Interviewer: The target is an EthD domain-containing protein, with this sequence: MPAIITVAYPRPSGEVKFDLQYYLDKHMPLVSKTWGPSGLKSWTITEHSEGPYVIQAILQWESAGAFGTAAATEGGKEIFADVPNFTDLQPIVLTGEVKGTWSA

The starting binder is a nanobody: EVQLVESGGGLVQPGGSLTLSCAASGFVFQLVPMAWYRQAPGKKRELVAGINFKGKTIYDDSVKGRFTISRDNAKNSVYLQMNSLRAEDTAVYYCARIWELSDRDSADVWGQGTLVTVSS

A model of the two together, with the target as the first chain:
């Protein structure tokens, strides 16, 4: 079953410390290089001007199992170890099995 | 499957030490905060210590200076080093996944618990 992995960074009560340039220019290319061969199909990054989250990543995966396997490798650990290089925000991670889609 | 498995509990004399371990599986351990809670007989489960993805820690005042929480992201494990144990530390200790370090009610996954008994 296809899966979507959502990584969201909560809006803090104070200053938002999130280096979006590093994220898009360094972190996400590392993600593509590392996980593209392992079942990652696409990613989309949103910046939110309001609400409980400031940055959201939506990762389309071949399956939740493929993500779980890929996340457990040394490459996955490298990706997670890179998070402090662009933010101090504690991310949340949601794993969702796709139950429906539509496209225009 | 998300799982947390505690170990290391036992009987120890006052002033003694124990190390609790918690092995995590089934989620992105490196990105999420983790905590230890404890529950003494007839009491509510209470936060003992927490640690976030960058290694920032918090402690209940009753254990500061005696207990140390740590994590090893390579082994998907979280630890509680307990020193200078007292009778009032007797409780079942639970490893938990939490979503907010400062919110004592944010645990969403629990281990089975490991009993620590401090008595002479």
């Amino acid at each position: 079953m296809p899966a979507i992995i959502t990584v969201a960074y909560p809006r803090p009560s104070g200053e938002v410390k999130f280096d979006l340039q590093y994220y898009l220019d360094k972190h996400m290319p590392l993600v593509s290089k590392t996980w593209g061969p392992s079942g990652l199909k696409s990613w989309t990054i949103t910046e939110h001007s309001e609400g409980p989250y400031v940055i959201q990543a939506i990762l389309q995966w071949e399956s939740a199992g493929a993500f779980g396997t890929a996340a457990a490798t040394e490459g996955g650990k490298e990706i997670f170890a890179d998070v402090p290089n662009f933010t101090d925000l504690q991310p949340i991670v949601l794993t969702g099995e796709v139950k429906g889609t539509w496209s225009a | 499957e998300v799982q947390l498995v505690e170990s290391g509990g036992g009987l120890v004399q006052p002033g003694g030490s124990l190390t609790l371990s918690c092995a995590a599986s089934g989620f992105v351990f490196q990105l999420v905060p983790m905590a230890w809670y404890r529950q003494a007989p007839g009491k509510k489960r209470e936060l003992v210590a927490g640690i976030n993805f960058k290694g920032k820690t918090i402690y209940d005042d009753s254990v500061k200076g005696r207990f140390t929480i740590s994590r090893d992201n390579a082994k998907n494990s979280v630890y509680l080093q307990m020193n200078s144990l007292r009778a009032e530390d007797t409780a079942v200790y639970y490893c938990a996944r939490i979503w907010e370090l400062s919110d004592r009610d944010s645990a969403d996954v629990w281990g089975q618990g490991t009993l620590v008994t401090v008595s002479s």

Where do they meet?

Designer: At a largely hydrophobic patch. The nanobody's CDR1 covers target F67, F80, P91 and V93, while CDR2 lies against target V83, P84 and the loop from D88 to P91. Both reach target Q90. Numbering is sequential along each chain, not an antibody scheme. Every structure and binding change here is a computed prediction, not a measurement.

Interviewer: Would the P33→A/W99→L design bind more weakly than the start, or more strongly?

Designer: More strongly, the prediction says, so it becomes the incumbent, the design that further edits build on. In CDR1, P33 rests against target Q90, while W99 in CDR3 has no steady contact. Both new residues make backbone hydrogen bonds to Q90. Binder L31 and F53 lose theirs, and L31 leaves target V93. Replacing proline frees a backbone NH, which may help, but neither edit can take the credit alone.

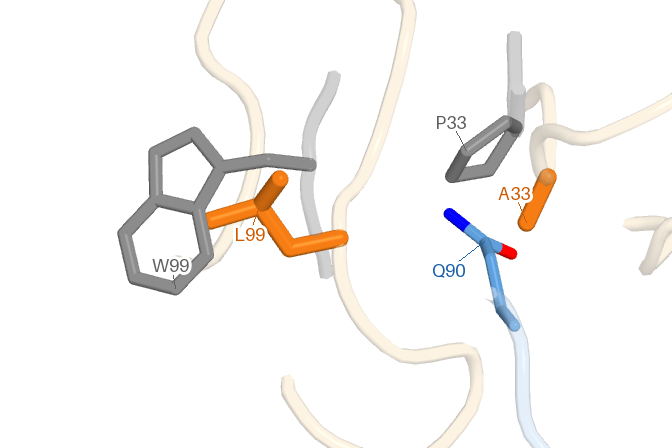
P33→A/W99→L beside target Q90, with old side chains in gray, new ones in orange and target residues in blue. Only one of the repeated predictions is pictured each time, with dashes for its possible hydrogen bonds; the text counts only contacts that most of the models share.

Interviewer: Assess whether Q30→Y/K54→R damages binding.

Designer: It does; predicted binding suffers, and the incumbent stays. Binder Q30 lies against target F80 and hydrogen-bonds to the backbone of K77, while binder K54 touches target P84 and forms a salt bridge with D88. The variant has no reliable placement. Arginine keeps the charge but changes its geometry, and tyrosine may be unable to reproduce glutamine's hydrogen bond, so either could be responsible.

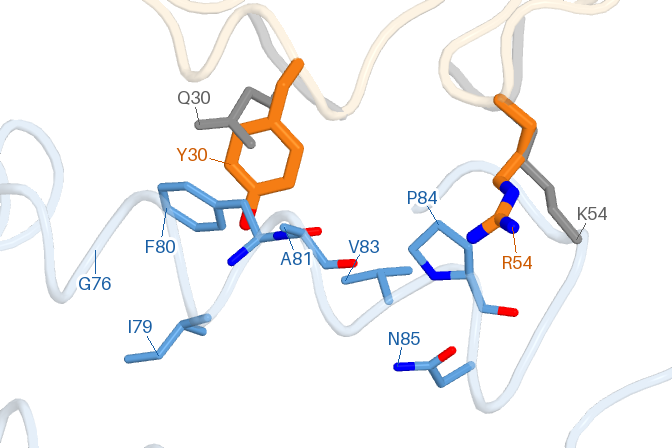
Q30→Y/K54→R laid onto the earlier design's pose, near target F80, A81 and P84.

Interviewer: What verdict would you give L31→W/L99→Q?

Designer: Very unfavourable; modelled binding falls sharply. Binder L31 sits among target F80, V83 and P91, and binder L99 makes its backbone bond to target Q90. The new contacts are uncertain. I suspect tryptophan is too large for leucine's space, though the glutamine may contribute.

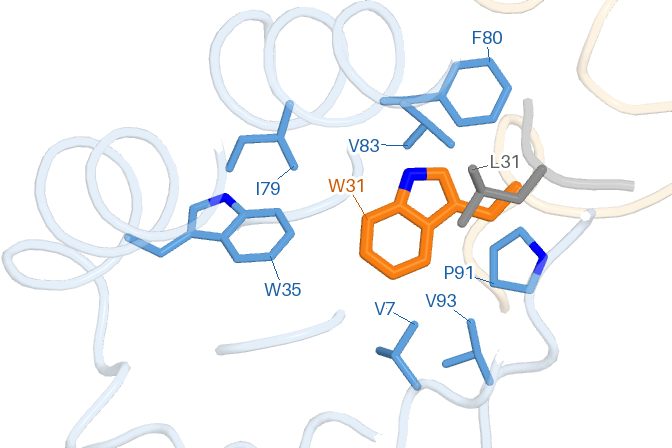
L31→W among target F80, V83, P91 and V93.

Interviewer: Before I put V28→P/V32→N on the order sheet, does it hurt binding?

Designer: No, it is predicted to help, and both CDR1 edits join the incumbent. V28 touches only target F80 at this stage, whereas proline reaches F67 too. Position 32 merely grazes target Q90 either way. The backbone bonds to Q90 move from binder A33 and L99 back to L31 and F53, and L31 regains target V93. Proline's ring suits aromatic neighbours and may steady the loop, but its effect isn't isolated.

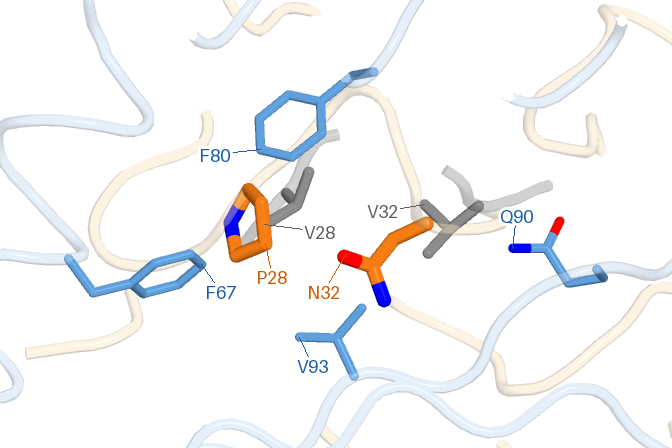
V28→P/V32→N with target F67, F80, Q90 and V93.

Interviewer: Does I98→L/E100→D reduce affinity?

Designer: Yes, computed affinity decreases, so neither edit is kept. In CDR3, position 98 has no lasting target contact with either side chain. E100 brushes target P10 and Q90, and the shorter aspartate loses even that. Such faint contacts don't really explain the result.

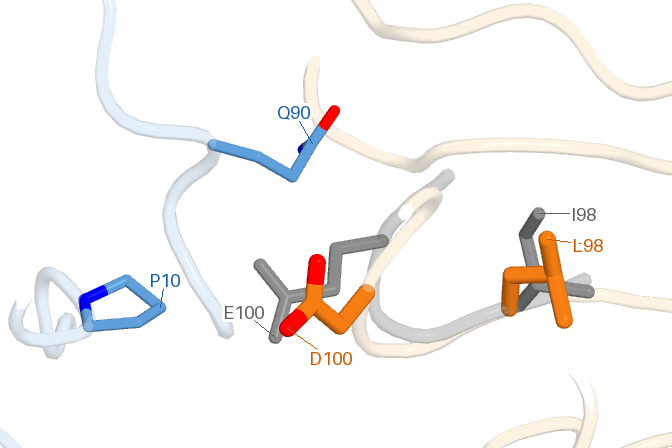
I98→L/E100→D with target P10 and Q90.

Interviewer: Does F53→L retain, exceed or fall short of the incumbent's binding?

Designer: It falls far short in the prediction. F53, in CDR2, nestles against target V83, P84 and the stretch from D88 to P91, with a backbone hydrogen bond to Q90. The leucine design cannot be placed with confidence. Leucine is hydrophobic too, so this surface probably needs the broad, flat ring.

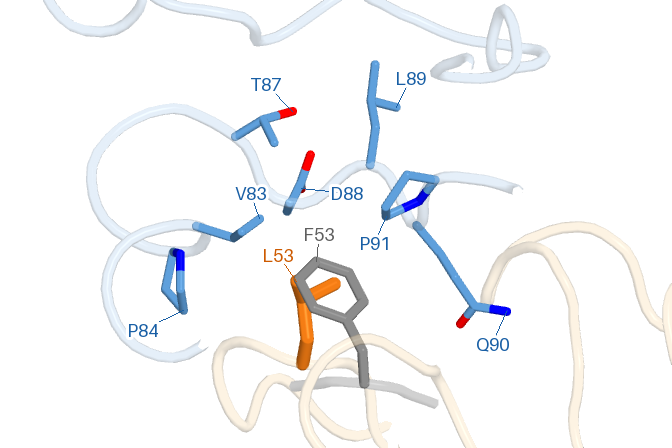
F53→L against target V83, P84 and the loop from T87 to P91.

Interviewer: Would P28→F bind more weakly than the incumbent, or more strongly?

Designer: Much more weakly, by the prediction. Binder P28 fits against target F67 and F80, and no dependable arrangement emerges with phenylalanine. Another aromatic ring might seem a natural partner for those two, but it may crowd them, and it also removes proline's constraint on the backbone.

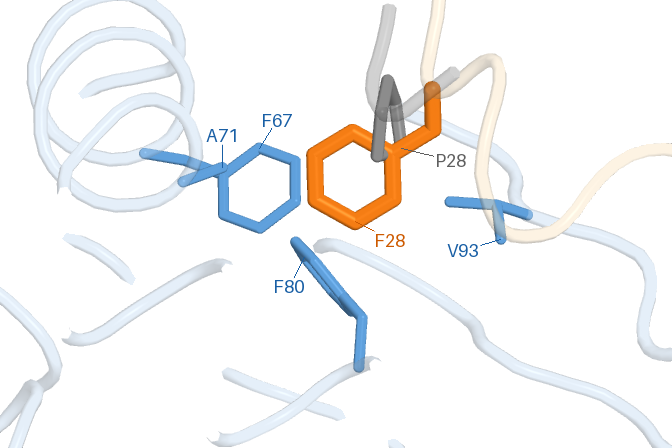
P28→F near target F67, A71, F80 and V93.

Interviewer: Assess whether I98→L/L99→Q damages binding.

Designer: It does; modelled binding weakens. Binder I98 has no steady partner, but L99 now leans on target I92, in a strand. A polar glutamine would plausibly suit that greasy neighbour less. Still, the variant's placement is unsure, and I98→L has appeared in another weaker design.

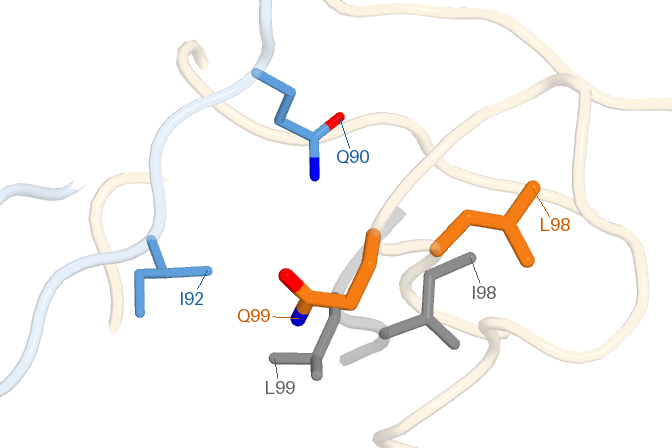
I98→L/L99→Q with target Q90 and I92.

Interviewer: What is your verdict on P28→F/L99→R?

Designer: Unfavourable; predicted binding goes down. The edits replace the proline against target F67 and F80 and the leucine against target I92. The loss is smaller than with P28→F alone, so arginine may offset some of it, but without a trustworthy structure I can't say how.

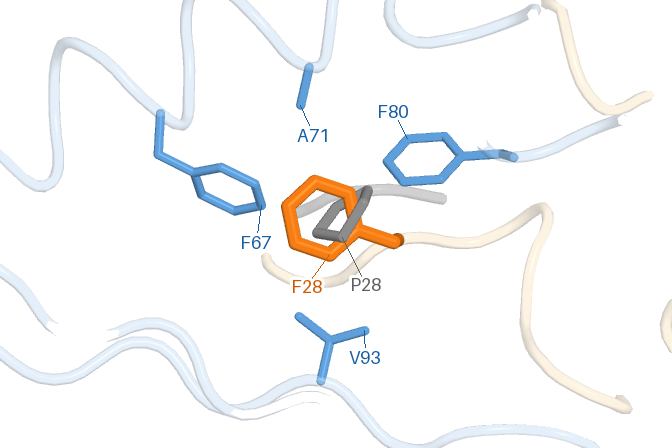
P28→F with target F67, A71, F80 and V93.

Interviewer: Before I order P28→V/F53→E, does it hurt binding?

Designer: Yes, binding is expected to suffer badly, and the new contacts are unresolved. Valine returns to the spot beside target F67 and F80. Glutamate replaces the ring over target V83, P84 and L89, bringing a negative charge near D88. That looks the likelier culprit, though the edits come together.

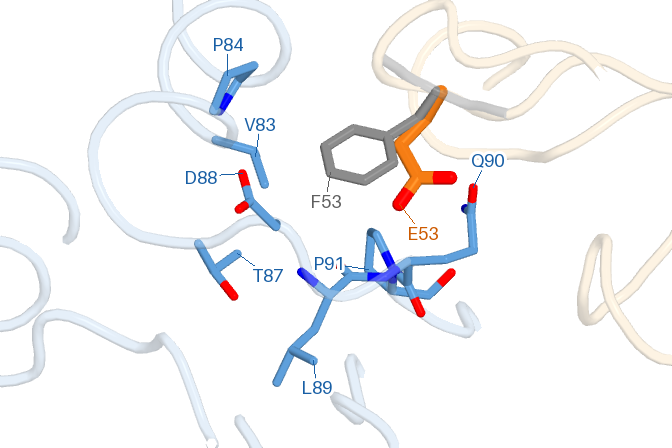
F53→E laid onto the earlier design's pose, near target V83, P84, D88 and L89.

Interviewer: Does L31→D reduce affinity?

Designer: Yes, predicted affinity drops steeply. Binder L31 tucks against target F80, P91 and V93 and makes a backbone bond to Q90. Aspartate yields no convincing placement. Burying a carboxylate means stripping away its water, and these nonpolar neighbours presumably offer nothing in return.

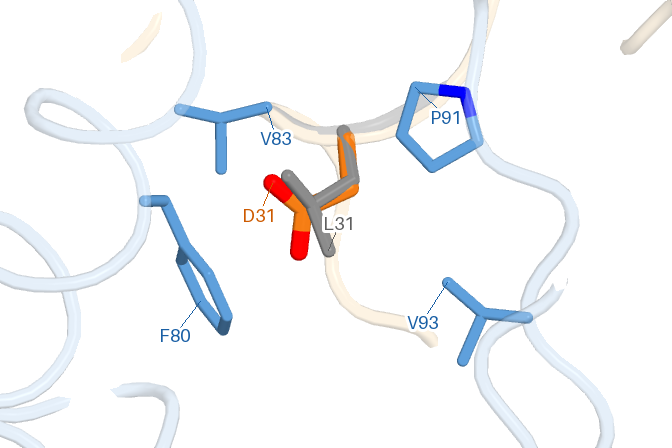
L31→D laid onto the earlier design's pose, among target F80, V83, P91 and V93.

Interviewer: Does Q30→L retain, exceed or fall short of the incumbent's binding?

Designer: It falls short, as modelled. Both side chains touch target F80, so the extra hydrophobicity wins no new partner. Meanwhile, the salt bridge between binder K54 and target D88 disappears. That suggests an edit in CDR1 can alter how CDR2 sits.

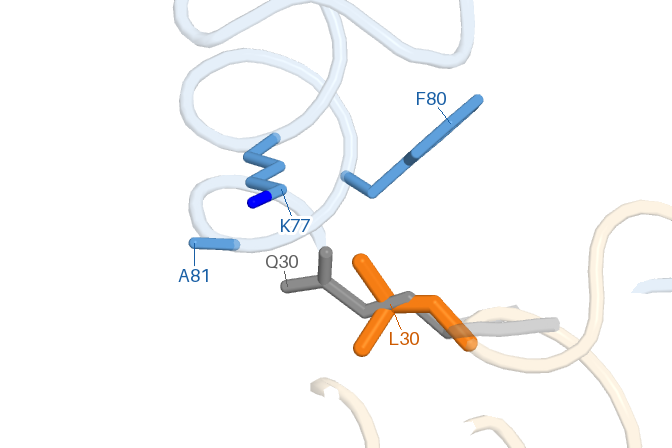
Q30→L beside target K77, F80 and A81.

Interviewer: Would N32→A bind more weakly than the incumbent, or more strongly?

Designer: Much more strongly, according to the prediction, and it becomes the incumbent. Asparagine and alanine both only skim target Q90, so the contacts don't explain the gain. Perhaps a small side chain with no polar group to satisfy lets CDR1 settle better around neighbouring L31.

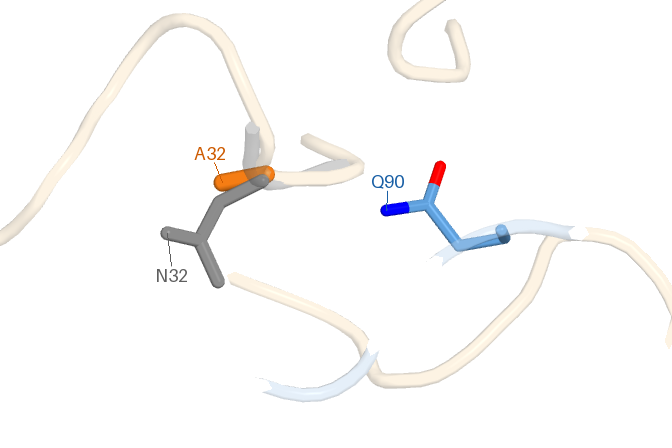
N32→A beside target Q90.

Interviewer: Assess whether L31→I/L99→E damages binding.

Designer: It does; computed binding declines, and the incumbent stands. Isoleucine keeps target F80, V83 and P91 and the backbone bond to Q90, but loses V93. Binder E99 still touches target I92, now setting a charged residue beside a hydrophobic one. Either isoleucine's branching nearer the backbone or that mismatch could account for the loss.

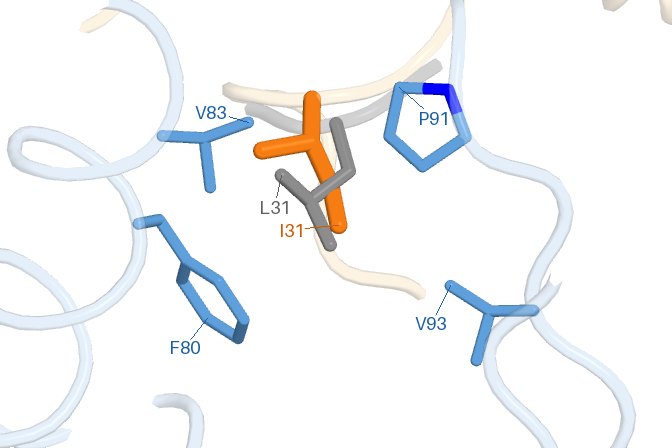
L31→I among target F80, V83, P91 and V93.

Interviewer: What verdict would you give L31→F/L99→K?

Designer: Strongly unfavourable; predicted binding goes far down, and no clear bound arrangement emerges. Binder L31 fits among target F80, V83, P91 and V93, where a rigid ring may be too wide. Lysine also puts a charge where leucine meets target I92, so the blame can't be divided.

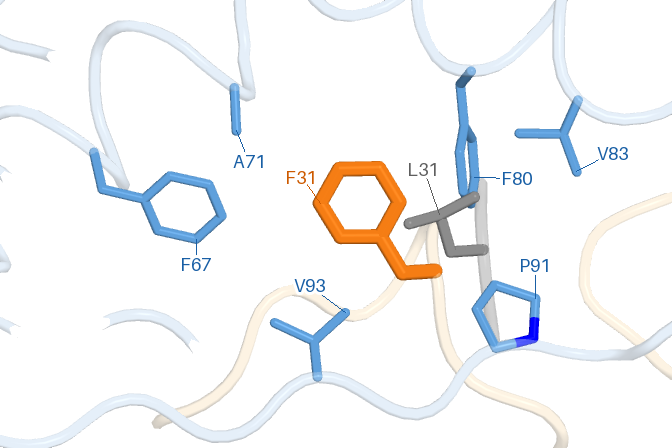
L31→F with target F67, F80, V83, P91 and V93.

Interviewer: Before N52→R/F53→L goes on the order sheet, does it hurt binding?

Designer: Yes, severely, in the prediction. Binder N52 makes only glancing contact with target Q90, while F53 spans the surface from target V83 to P91. The variant's contacts are uncertain. F53→L is already very costly alone in an earlier design, and the adjacent arginine shows no sign of rescuing it.

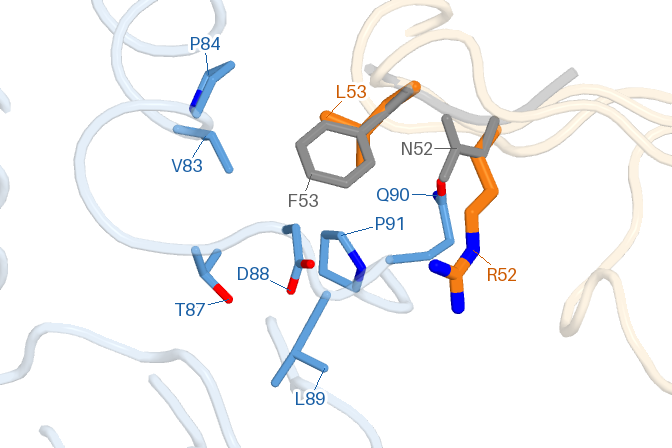
N52→R/F53→L near target V83, P84, D88 and Q90.

Interviewer: Does F53→N/K54→R reduce affinity?

Designer: Yes, modelled affinity decreases greatly, leaving no reliable placement. In the incumbent, K54 lies along target P84 and D88, both of which binder F53 also touches. A small, polar asparagine probably can't replace the ring's packing. Arginine preserves the charge, and its own effect remains unknown.

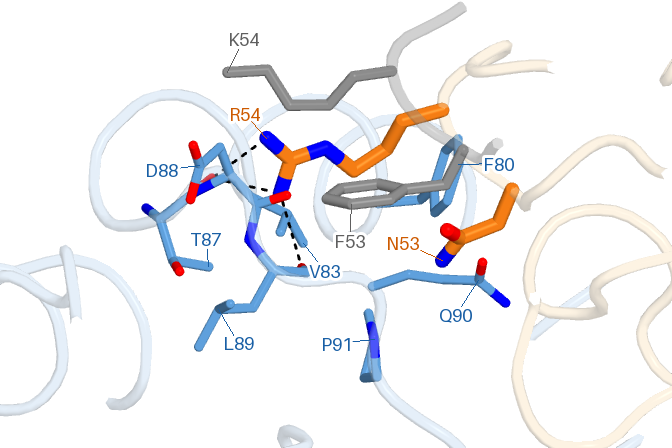
F53→N/K54→R near target V83, D88, L89 and P91.

Interviewer: Does L31→Y/L99→Y retain, exceed or fall short of the incumbent's binding?

Designer: It is predicted to fall far short. One leucine sits among target F80, V83, P91 and V93, the other against I92, and where the tyrosines would lie is unclear. Like the tryptophan and phenylalanine designs, this suggests limited room at binder position 31, although all three also change position 99.

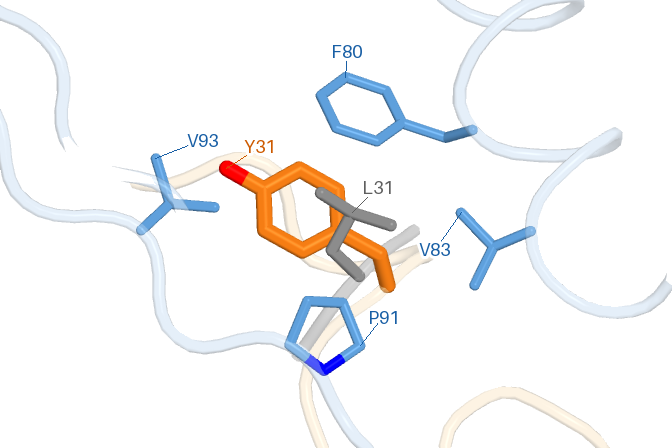
L31→Y among target F80, V83, P91 and V93.

Interviewer: Which design comes out best overall?

Designer: The one carrying V28→P/V32→A/P33→A/W99→L. It is predicted to bind far better than the start, with moderate confidence in the modelled interface. Its sequence is: EVQLVESGGGLVQPGGSLTLSCAASGFPFQLAAMAWYRQAPGKKRELVAGINFKGKTIYDDSVKGRFTISRDNAKNSVYLQMNSLRAEDTAVYYCARILELSDRDSADVWGQGTLVTVSS

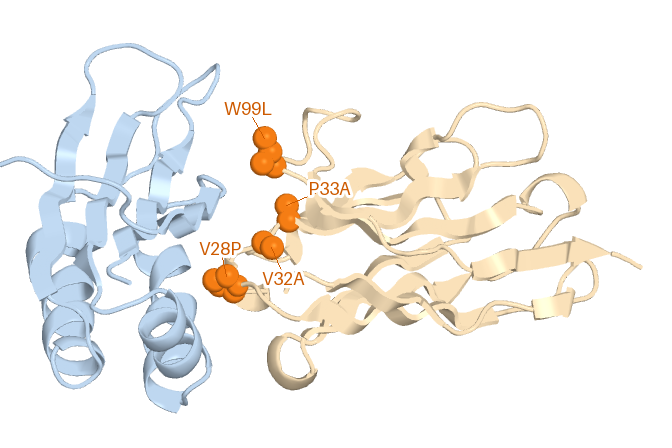
The whole final complex, with the target in pale blue, the binder in pale orange and side chains that differ from the start as orange spheres.

Interviewer: So what does this target want from a binder?

Designer: The predictions favour closely fitted hydrophobic side chains at two anchors. One is leucine at binder position 31, among target F80, V83, P91 and V93. The other is phenylalanine at 53, across target V83, P84 and the D88 to P91 loop. Both also make backbone hydrogen bonds to target Q90.

Around them, the favoured binder has a compact proline at 28 against target F67 and F80, glutamine at 30 beside target F80, and lysine at 54 near target D88. Alanine at 32 does much better than asparagine despite hardly meeting the target. Alanine at 33 and leucine at 99 touch target Q90 and I92 respectively, though their benefit appears only as a pair.

The predictions argue against a negative charge or, probably, an aromatic ring at 31, a bulky ring at 28, leucine at 30, and giving up the ring at 53. On this patch, they favour a matching size and shape over hydrophobicity alone.